# A nanobody against a NUDIX domain protein from Rhodobacterales

The target is a NUDIX domain protein from Rhodobacterales, and the binder is a nanobody. Both chains are numbered sequentially from their first residue.

Target sequence: MSPMPRVAPSGGRKSFVMPVHTQLAALCHRKGKKGREVLLVTSSNGRWILPKGWPIDGLNSCDAAMVEAWEEAGVKKGKVSRKALGSFLSTKLSSEGDEEPCLTKVYAIKVQKTLEDYPESDRRDRIWVSPTKAAKMVTEDGLRALLLDL

Starting nanobody sequence: QVQLVESGGGSVQAGGSLRLSCAASGNTGRIVIMGWFRQGPGKEREGVASINLFADYEYYTDSVKGRFTISQDNAKNTIYLQMNSLKPEDTAMYFCAGFAPGRKEGNPRRYSIYWGRGTQVTVSS

This is the structural model for those sequences.
Amino acid sequence: MSPMPRVAPSGGRKSFVMPVHTQLAALCHRKGKKGREVLLVTSSNGRWILPKGWPIDGLNSCDAAMVEAWEEAGVKKGKVSRKALGSFLSTKLSSEGDEEPCLTKVYAIKVQKTLEDYPESDRRDRIWVSPTKAAKMVTEDGLRALLLDL
Amino acid sequence: QVQLVESGGGSVQAGGSLRLSCAASGNTGRIVIMGWFRQGPGKEREGVASINLFADYEYYTDSVKGRFTISQDNAKNTIYLQMNSLKPEDTAMYFCAGFAPGRKEGNPRRYSIYWGRGTQVTVSS
Repeated sequence: MSPMPRVAPSGGRKSFVMPVHTQLAALCHRKGKKGREVLLVTSSNGRWILPKGWPIDGLNSCDAAMVEAWEEAGVKKGKVSRKALGSFLSTKLSSEGDEEPCLTKVYAIKVQKTLEDYPESDRRDRIWVSPTKAAKMVTEDGLRALLLDL
Repeated sequence: QVQLVESGGGSVQAGGSLRLSCAASGNTGRIVIMGWFRQGPGKEREGVASINLFADYEYYTDSVKGRFTISQDNAKNTIYLQMNSLKPEDTAMYFCAGFAPGRKEGNPRRYSIYWGRGTQVTVSS
């Protein structure tokens, strides 16, 4: 399997390189009765995604992924990997409405405890599903590939 | 508003033990890492140990590994530092710190640090 290629510079508007943004995501997993399950949450647009967000200044990436898992999905305790499981490319709308490339680094978290009351529980749904079902629910091809390779 | 209150400092002979406590109060729900820093006579404040409250990751500076243990009691919003085999060079003012991510704005996201007032540890020969 080939590694993800680097984002090639291209300018559909002008001939200059758009910056690549980095986000950090949490692939929260647990052992269920029918095998491994992963945790998805809803975005503001109702799409199923991993918990994710921007880097946190002064915090290493795996700790930042744990923060997003807590705030967005209620993961209170878990074992987070120090190295990213993988990454995938997507786009993010800038404040000016432009689509900008975004590299999302994914950190695996073996979940030990979740809570029902957490910072974003009133605005996000969450669901535990098999990796195969999760792959059918998400939209990014690179994320789908990561989920199927579990 | 977050307040961190240390306790458990004091004087002990070399080879002895002390247990520090740090109780967090106020709006503590956003704190994700807590830890201990120390400042010895004529030295800069340095990190000693920290714990990720969610992942139970413990980090130690090399000079205390094997001798100091950080732990937490989530029900009391409190962390502890068990200090064994104390040496005179461990003499310092020990400060509790709490680390909280800021608002979900910006790239990168900001990070706040809350400090306690410190507790003195003195290790005599």

The structures are models, and every effect described here was computed from the modelled interface rather than measured in an experiment.

## Candidate 1: G106S

The first mutation, G106S, is in CDR3 of the nanobody. The starting design has no pose that can be trusted, so what G106 touches on the target cannot be said. The mutation adds a small polar side chain to a residue that had none.

Predicted binding is reduced, and the baseline stays as it was. The S106 variant has no reliable pose either, so the contacts offer no explanation.

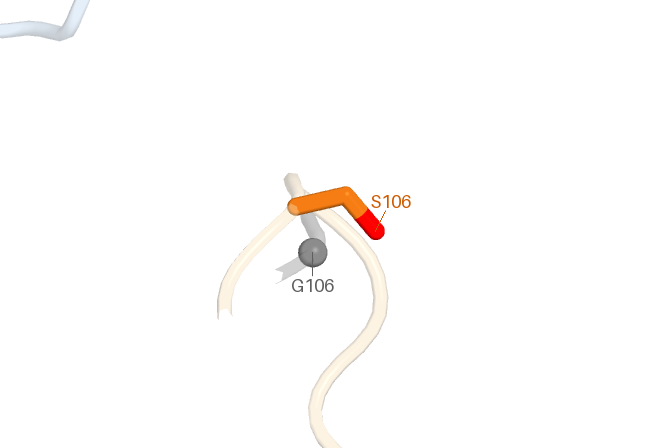
G106S with the old side chain in gray and the new one in orange; target residues are blue in these close-ups, but none is near enough to be drawn here. Each close-up shows one of several predicted models, with close polar atoms joined by dashes; only those that persist from model to model count as bonds in the text.

## Candidate 2: F54L

F54L is in CDR2. With no dependable pose for the baseline, the contacts of F54 are unknown. The mutation exchanges a large aromatic side chain for a smaller, still greasy one.

This candidate is a better predicted binder, and F54L joins the baseline. A confident pose now appears: L54 sits against the target's M66, V67 and W70, all on one helix, and against K76 on a neighboring strand. Its backbone also hydrogen-bonds with the backbone of G78. Leucine's smaller size may suit this hydrophobic site better than phenylalanine's ring.

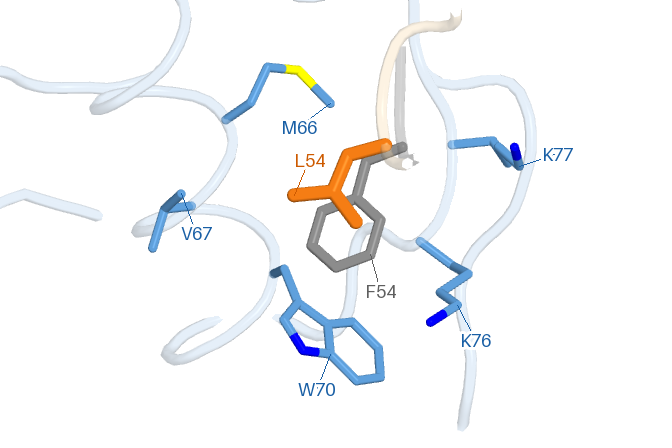
F54L beside target residues M66, V67, W70, K76 and K77.

## Candidate 3: G106S and Y111L

Two CDR3 mutations are made together on the F54L baseline. G106 makes only slight contact with the target's W54, while Y111 rests against D57 in the same target loop. G106S returns here in a new context, and Y111L replaces an aromatic, partly polar side chain with a purely hydrophobic one.

The pair is predicted to improve binding, and both mutations are carried forward. S106 has no lasting contact, while L111 packs against I56 and G58. Elsewhere, binder R30 gains a salt bridge with E71, K104 reaches E72 and R109 reaches W54, but Y59 loses hydrogen bonds to N60 and D63. Leucine's fit beside I56 is a plausible contributor, though the pair does not show how much each mutation adds.

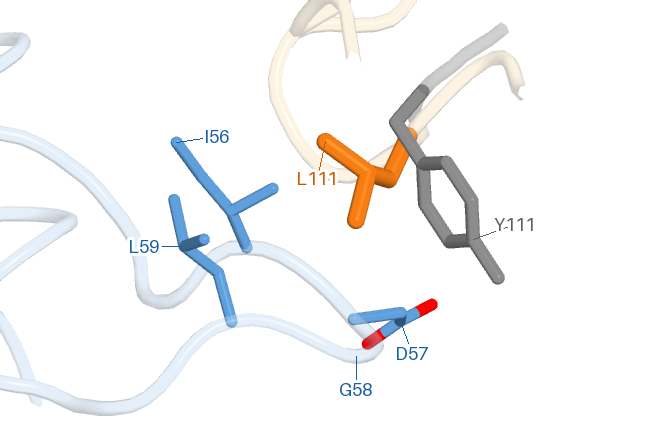
Y111L beside target residues I56, D57, G58 and L59.

## Candidate 4: Y57V

Y57, in CDR2, both packs against the target's D63 and hydrogen-bonds to it. Y57V substitutes a smaller side chain that cannot form hydrogen bonds.

The change is computed to be strongly unfavorable, so Y57 stays. The variant has no trustworthy pose, and its new contacts cannot be read. The loss of tyrosine's polar group beside D63 is a likely part of the cause.

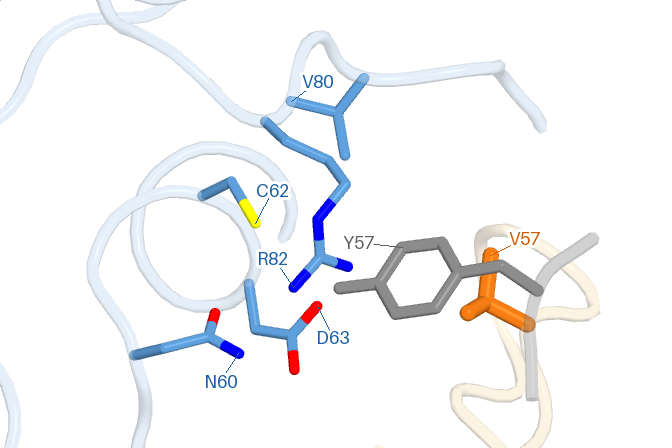
Y57V beside target residues N60, C62, D63, V80 and R82.

## Candidate 5: R109Y

R109, in CDR3, packs against the target's W54 and shares a backbone-to-backbone hydrogen bond with D57. R109Y replaces a long, positively charged side chain with a neutral aromatic one.

Predicted binding is greatly reduced, and the baseline keeps R109. No confident pose remains, so individual contacts cannot account for the drop. The loss of positive charge is one possible reason.

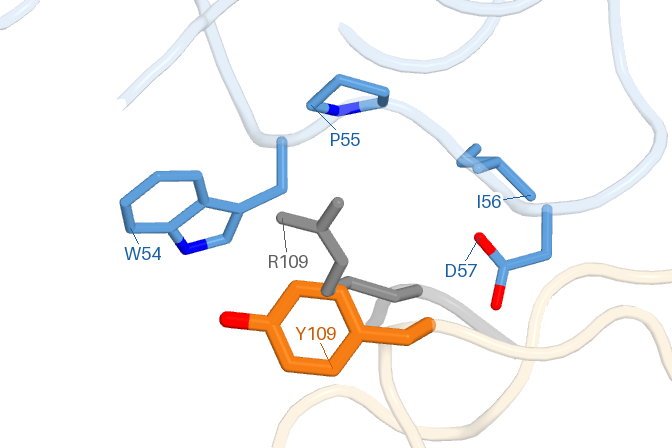
R109Y, with the variant laid onto the earlier pose, beside target residues W54, P55, I56 and D57.

## Candidate 6: Y57I

Y57I returns to the CDR2 position where tyrosine contacts and hydrogen-bonds to D63. Isoleucine is bulkier than valine but equally nonpolar.

This is a poorer predicted binder, and the mutation is dropped. I57 packs against V80 on a target strand, and the hydrogen bond to D63 is gone. Nearby, A55 gains contact with M66 and Y59 regains a hydrogen bond to N60, while L54 loses V67. The added hydrophobic contact probably does not make up for the lost polar one.

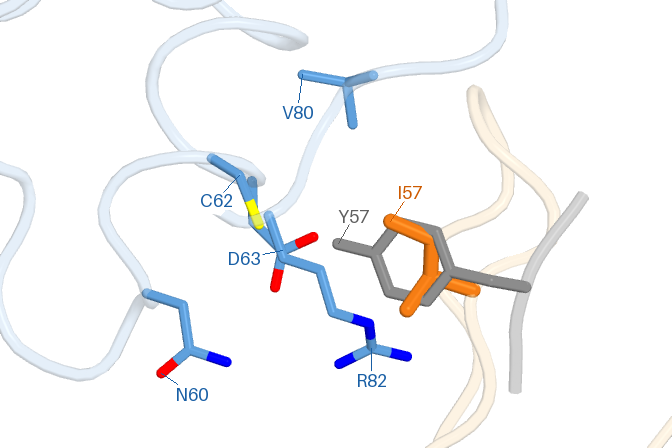
Y57I beside target residues N60, C62, D63, V80 and R82.

## Candidate 7: Y57W

Y57W tests a larger aromatic side chain at the same place, again in exchange for tyrosine's packing and hydrogen bond at D63.

Binding is predicted to be impaired, so tyrosine remains in the baseline. W57 lies against the target's R82 and no longer bonds to D63. A55 gains M66 and L111 gains L59, yet the prediction still falls. Aromatic bulk alone apparently cannot replace tyrosine's smaller ring and hydroxyl.

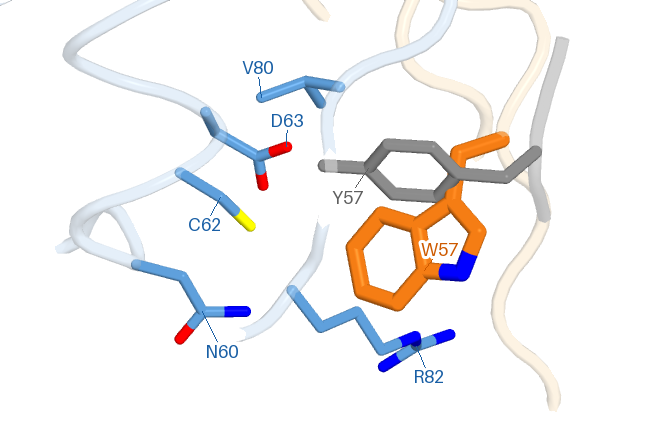
Y57W beside target residues N60, C62, D63, V80 and R82.

## Candidate 8: R109H

R109H exchanges arginine for a shorter side chain that carries much less positive charge at neutral pH. In the baseline, R109 still packs against W54 and pairs through its backbone with D57.

The mutation is computed to be highly unfavorable, and it is not kept. H109 holds on to W54, but the backbone hydrogen bond with D57 disappears and K104 loses its contact with E72. Histidine's shorter reach and weaker charge may both count against it.

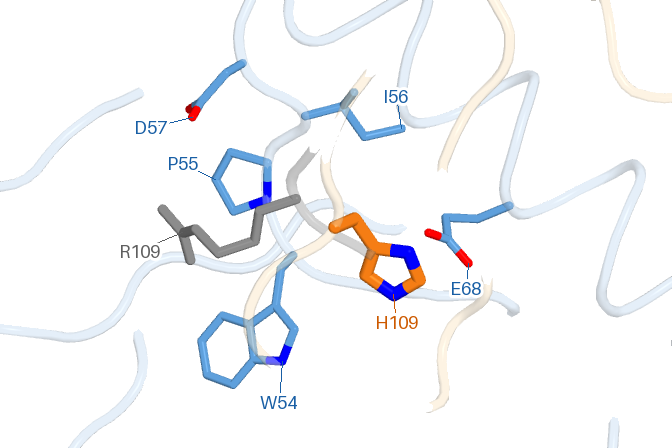
R109H beside target residues W54, P55, I56, D57 and E68.

## Candidate 9: L111A

L111, brought in with G106S, packs against the target's I56 and G58. L111A trims it to a much smaller hydrophobic residue.

Predicted binding is essentially unchanged, and the baseline keeps leucine. A111 makes only light contact with I56 and D57. Around it, K104 forms a salt bridge with E71, N107 meets W54 and P108 meets P55, while R30 loses its salt bridge with E71 and R109 leaves W54. These gains may offset the smaller side chain.

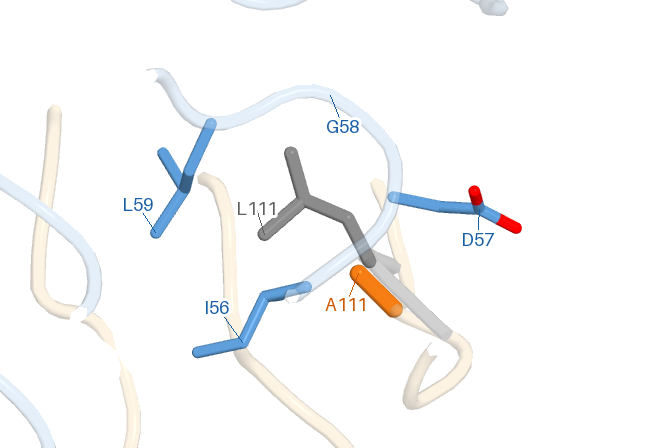
L111A beside target residues I56, D57, G58 and L59.

## Candidate 10: N107G

N107, in CDR3, has no lasting contact with the target. N107G removes its polar side chain altogether.

This candidate is a far better predicted binder, and N107G enters the baseline. G107 itself only grazes W54; the larger changes are around it. K104 gains a salt bridge with E71, and R109 gains a backbone-to-backbone hydrogen bond with P55 and packs against I56. In return, R30 gives up its salt bridge with E71, and R109 its contact with W54. Removing the side chain may give the loop room to settle differently.

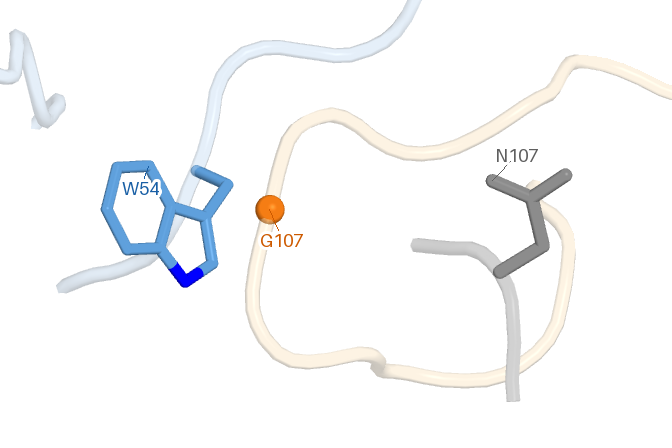
N107G, with the old binder laid onto the new pose, beside target residue W54.

## Candidate 11: S50A

S50, in CDR2, packs against M4 in the target's N-terminal loop. S50A removes a hydroxyl and leaves a slightly smaller, nonpolar side chain.

Predicted binding is reduced, and S50 is retained. A50 has no stable target contact. The binder's F37 also loses M4 and V7, and D56 loses K77, although Y59 gains a hydrogen bond to D63. The small loss of size or polarity may disturb this edge of the interface, but the contacts do not show how.

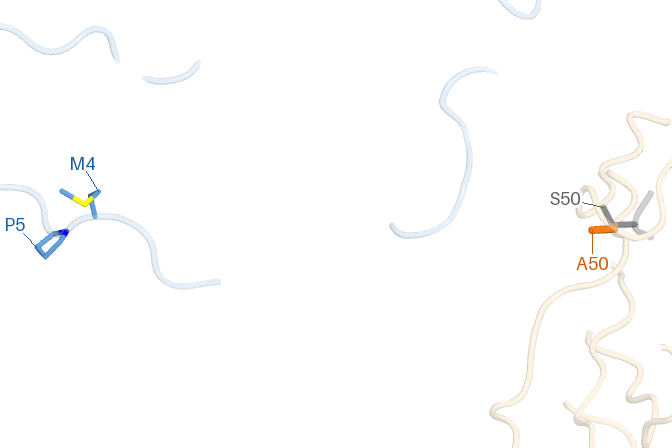
S50A beside target residues M4 and P5.

## Candidate 12: R109G

In the current baseline, R109 does more than before. Its backbone pairs with those of P55 and D57, and its side chain packs against I56 and forms salt bridges with E68 and E71 on the target helix. R109G deletes the side chain.

Binding is predicted to be severely impaired, so the mutation goes no further. Both backbone hydrogen bonds survive, but the packing and the salt bridges vanish. F37 also loses M4 and V7, while R30 gains a salt bridge with E71. The charged side chain, rather than the backbone pairing alone, therefore seems to matter here.

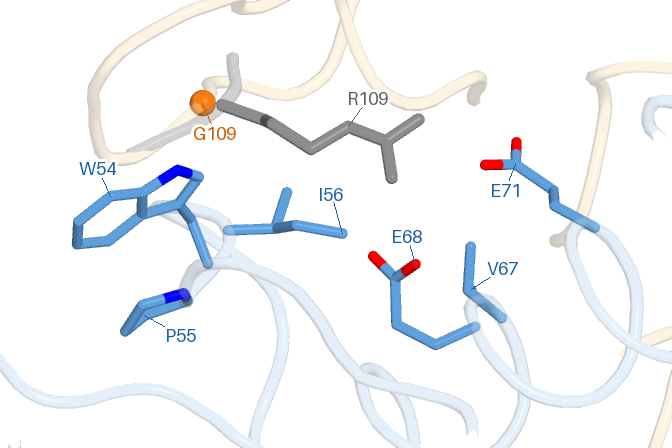
R109G beside target residues W54, P55, I56, V67, E68 and E71.

## Candidate 13: P101D and P108R

Two CDR3 prolines change together. P101 packs against the target's I56 and V67, whereas P108 only lightly meets W54 and P55. P101D introduces a negative charge, and P108R a long, positive one.

The double mutant is a much poorer predicted binder, and neither change is kept. Its pose is no longer reliable. A negative charge in the hydrophobic spot by I56 and V67 is a plausible problem, but the two effects cannot be separated.

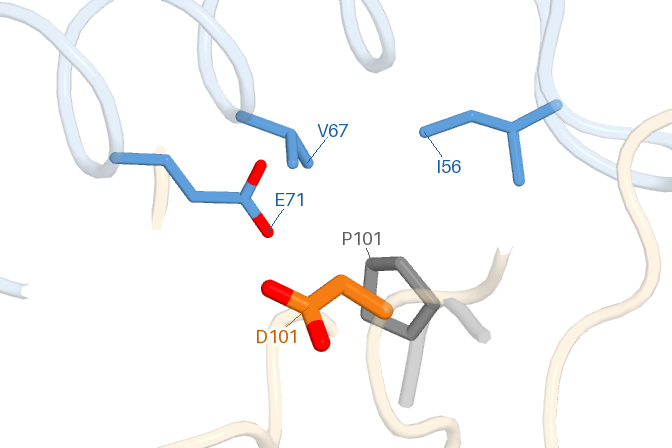
P101D, with the variant laid onto the earlier pose, beside target residues I56, V67 and E71.

## Candidate 14: A55S

A55, in CDR2, lightly touches the target's M66, G78 and K79. A55S adds a hydroxyl with little extra bulk.

The mutation is computed to be favorable and joins the baseline. Residue 55 now hydrogen-bonds to K79 through its backbone, not through the new hydroxyl. A small polar side chain may simply suit this site, though the contacts do not directly explain the gain.

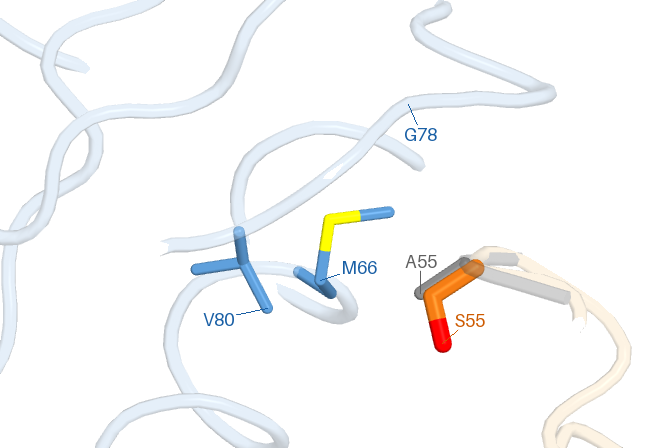
A55S beside target residues M66, G78 and V80.

## Candidate 15: R109Y

R109Y is tried again, now against an arginine that packs on I56, has salt bridges with E68 and E71, and pairs through its backbone with P55 and D57.

Once more, predicted binding is greatly reduced, and arginine stays. This time the pose can be read: Y109 keeps the backbone pairing and the contact with I56, and hydrogen-bonds to E68. Both salt bridges are lost, as is the one between K104 and E71. A neutral tyrosine probably cannot replace arginine's charge beside these acidic residues.

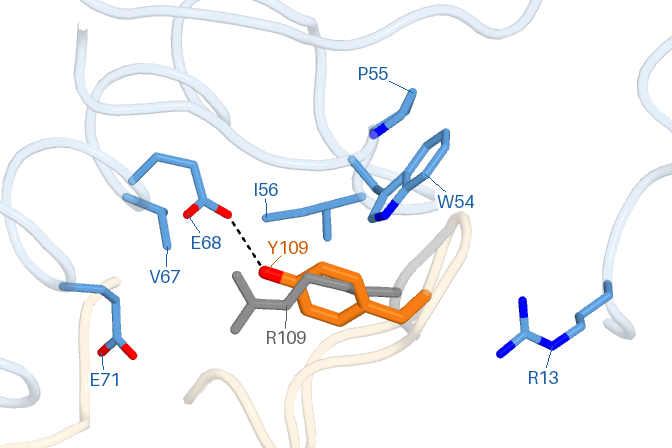
R109Y beside target residues R13, W54, P55, I56, V67, E68 and E71.

## Candidate 16: L111P

L111 now packs against I56, G58 and L59 in the target loop. L111P puts a more compact, rigid residue in its place.

This is a poorer predicted binder, and leucine is kept. P111 touches I56 and D57 but loses G58 and L59, and P101 loses I56. New contacts from I33 to L59 and from S55 to M66 do not rescue the prediction. Proline's shape probably covers this hydrophobic patch less well.

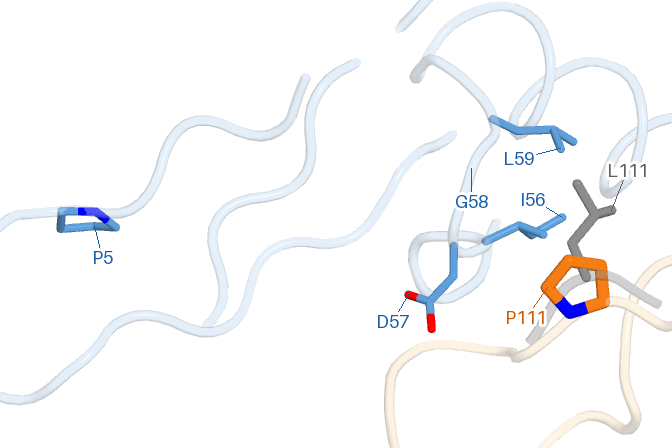
L111P beside target residues P5, I56, D57, G58 and L59.

## Candidate 17: L111Y

L111Y restores the starting residue at this position while leaving the rest of the baseline alone. It replaces leucine's contacts with I56, G58 and L59.

The reversal is predicted to impair binding strongly, so L111 stays. Y111 packs against I56, D57 and G58 but not L59. Tyrosine's larger, more polar side chain may fit less well, although this modest shift in contacts hardly explains so large a drop.

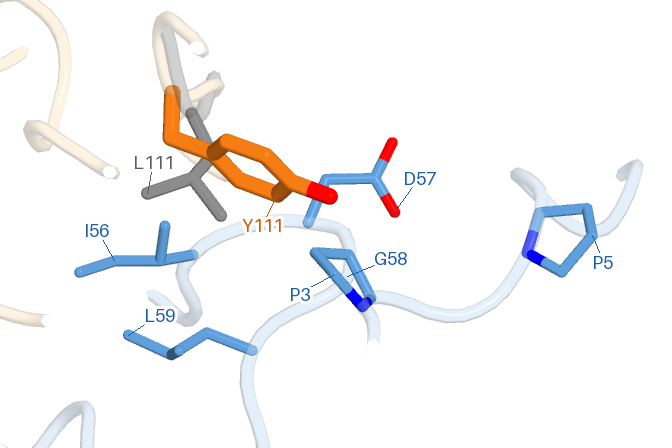
L111Y beside target residues P3, P5, I56, D57, G58 and L59.

## The final design

The best predicted design carries F54L, A55S, G106S, N107G and Y111L. It is a far better predicted binder than the start, and its modelled interface is confident.

Final nanobody sequence: QVQLVESGGGSVQAGGSLRLSCAASGNTGRIVIMGWFRQGPGKEREGVASINLLSDYEYYTDSVKGRFTISQDNAKNTIYLQMNSLKPEDTAMYFCAGFAPGRKESGPRRLSIYWGRGTQVTVSS

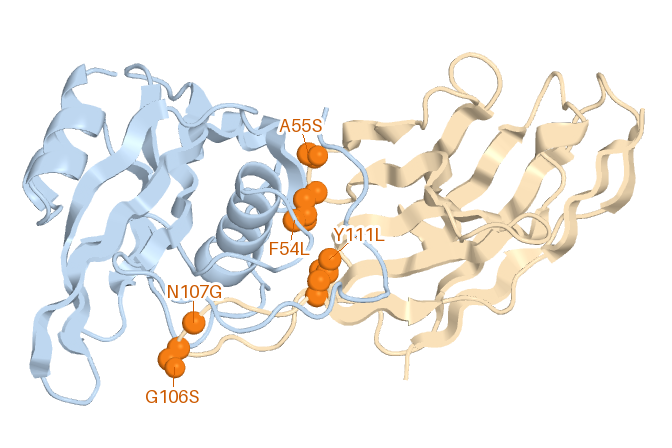
The whole final complex, with the target in pale blue, the binder in pale orange and the side chains that differ from the start as orange spheres.

## What this target wants from a binder

The predictions favor a hydrophobic CDR2 residue of moderate size at position 54, where leucine meets M66, V67, W70 and K76. Next to it, position 55 favors small, polar serine over alanine.

Position 109 is the clearest requirement. It wants arginine, facing the acidic E68 and E71; tyrosine, histidine and glycine are all predicted to be much worse. K104 adds positive charge near the same acidic helix, but it was never varied.

Position 57 favors tyrosine over valine, isoleucine and tryptophan. Its target partner shifts from D63 to the backbone of V80 in the final pose, so the safest lesson is to keep both the ring and its hydroxyl.

At position 111, leucine suits the I56, G58 and L59 surface. Proline and tyrosine are predicted to be worse, while alanine made no difference in an earlier baseline. Serine at position 50 is favored over alanine beside M4.

Within CDR3, glycine is strongly favored at position 107. The value of G106S remains uncertain: it was unfavorable alone in the starting design and kept only alongside Y111L. Changing P101 and P108 together to charged residues is best avoided, though which one does the harm is unresolved.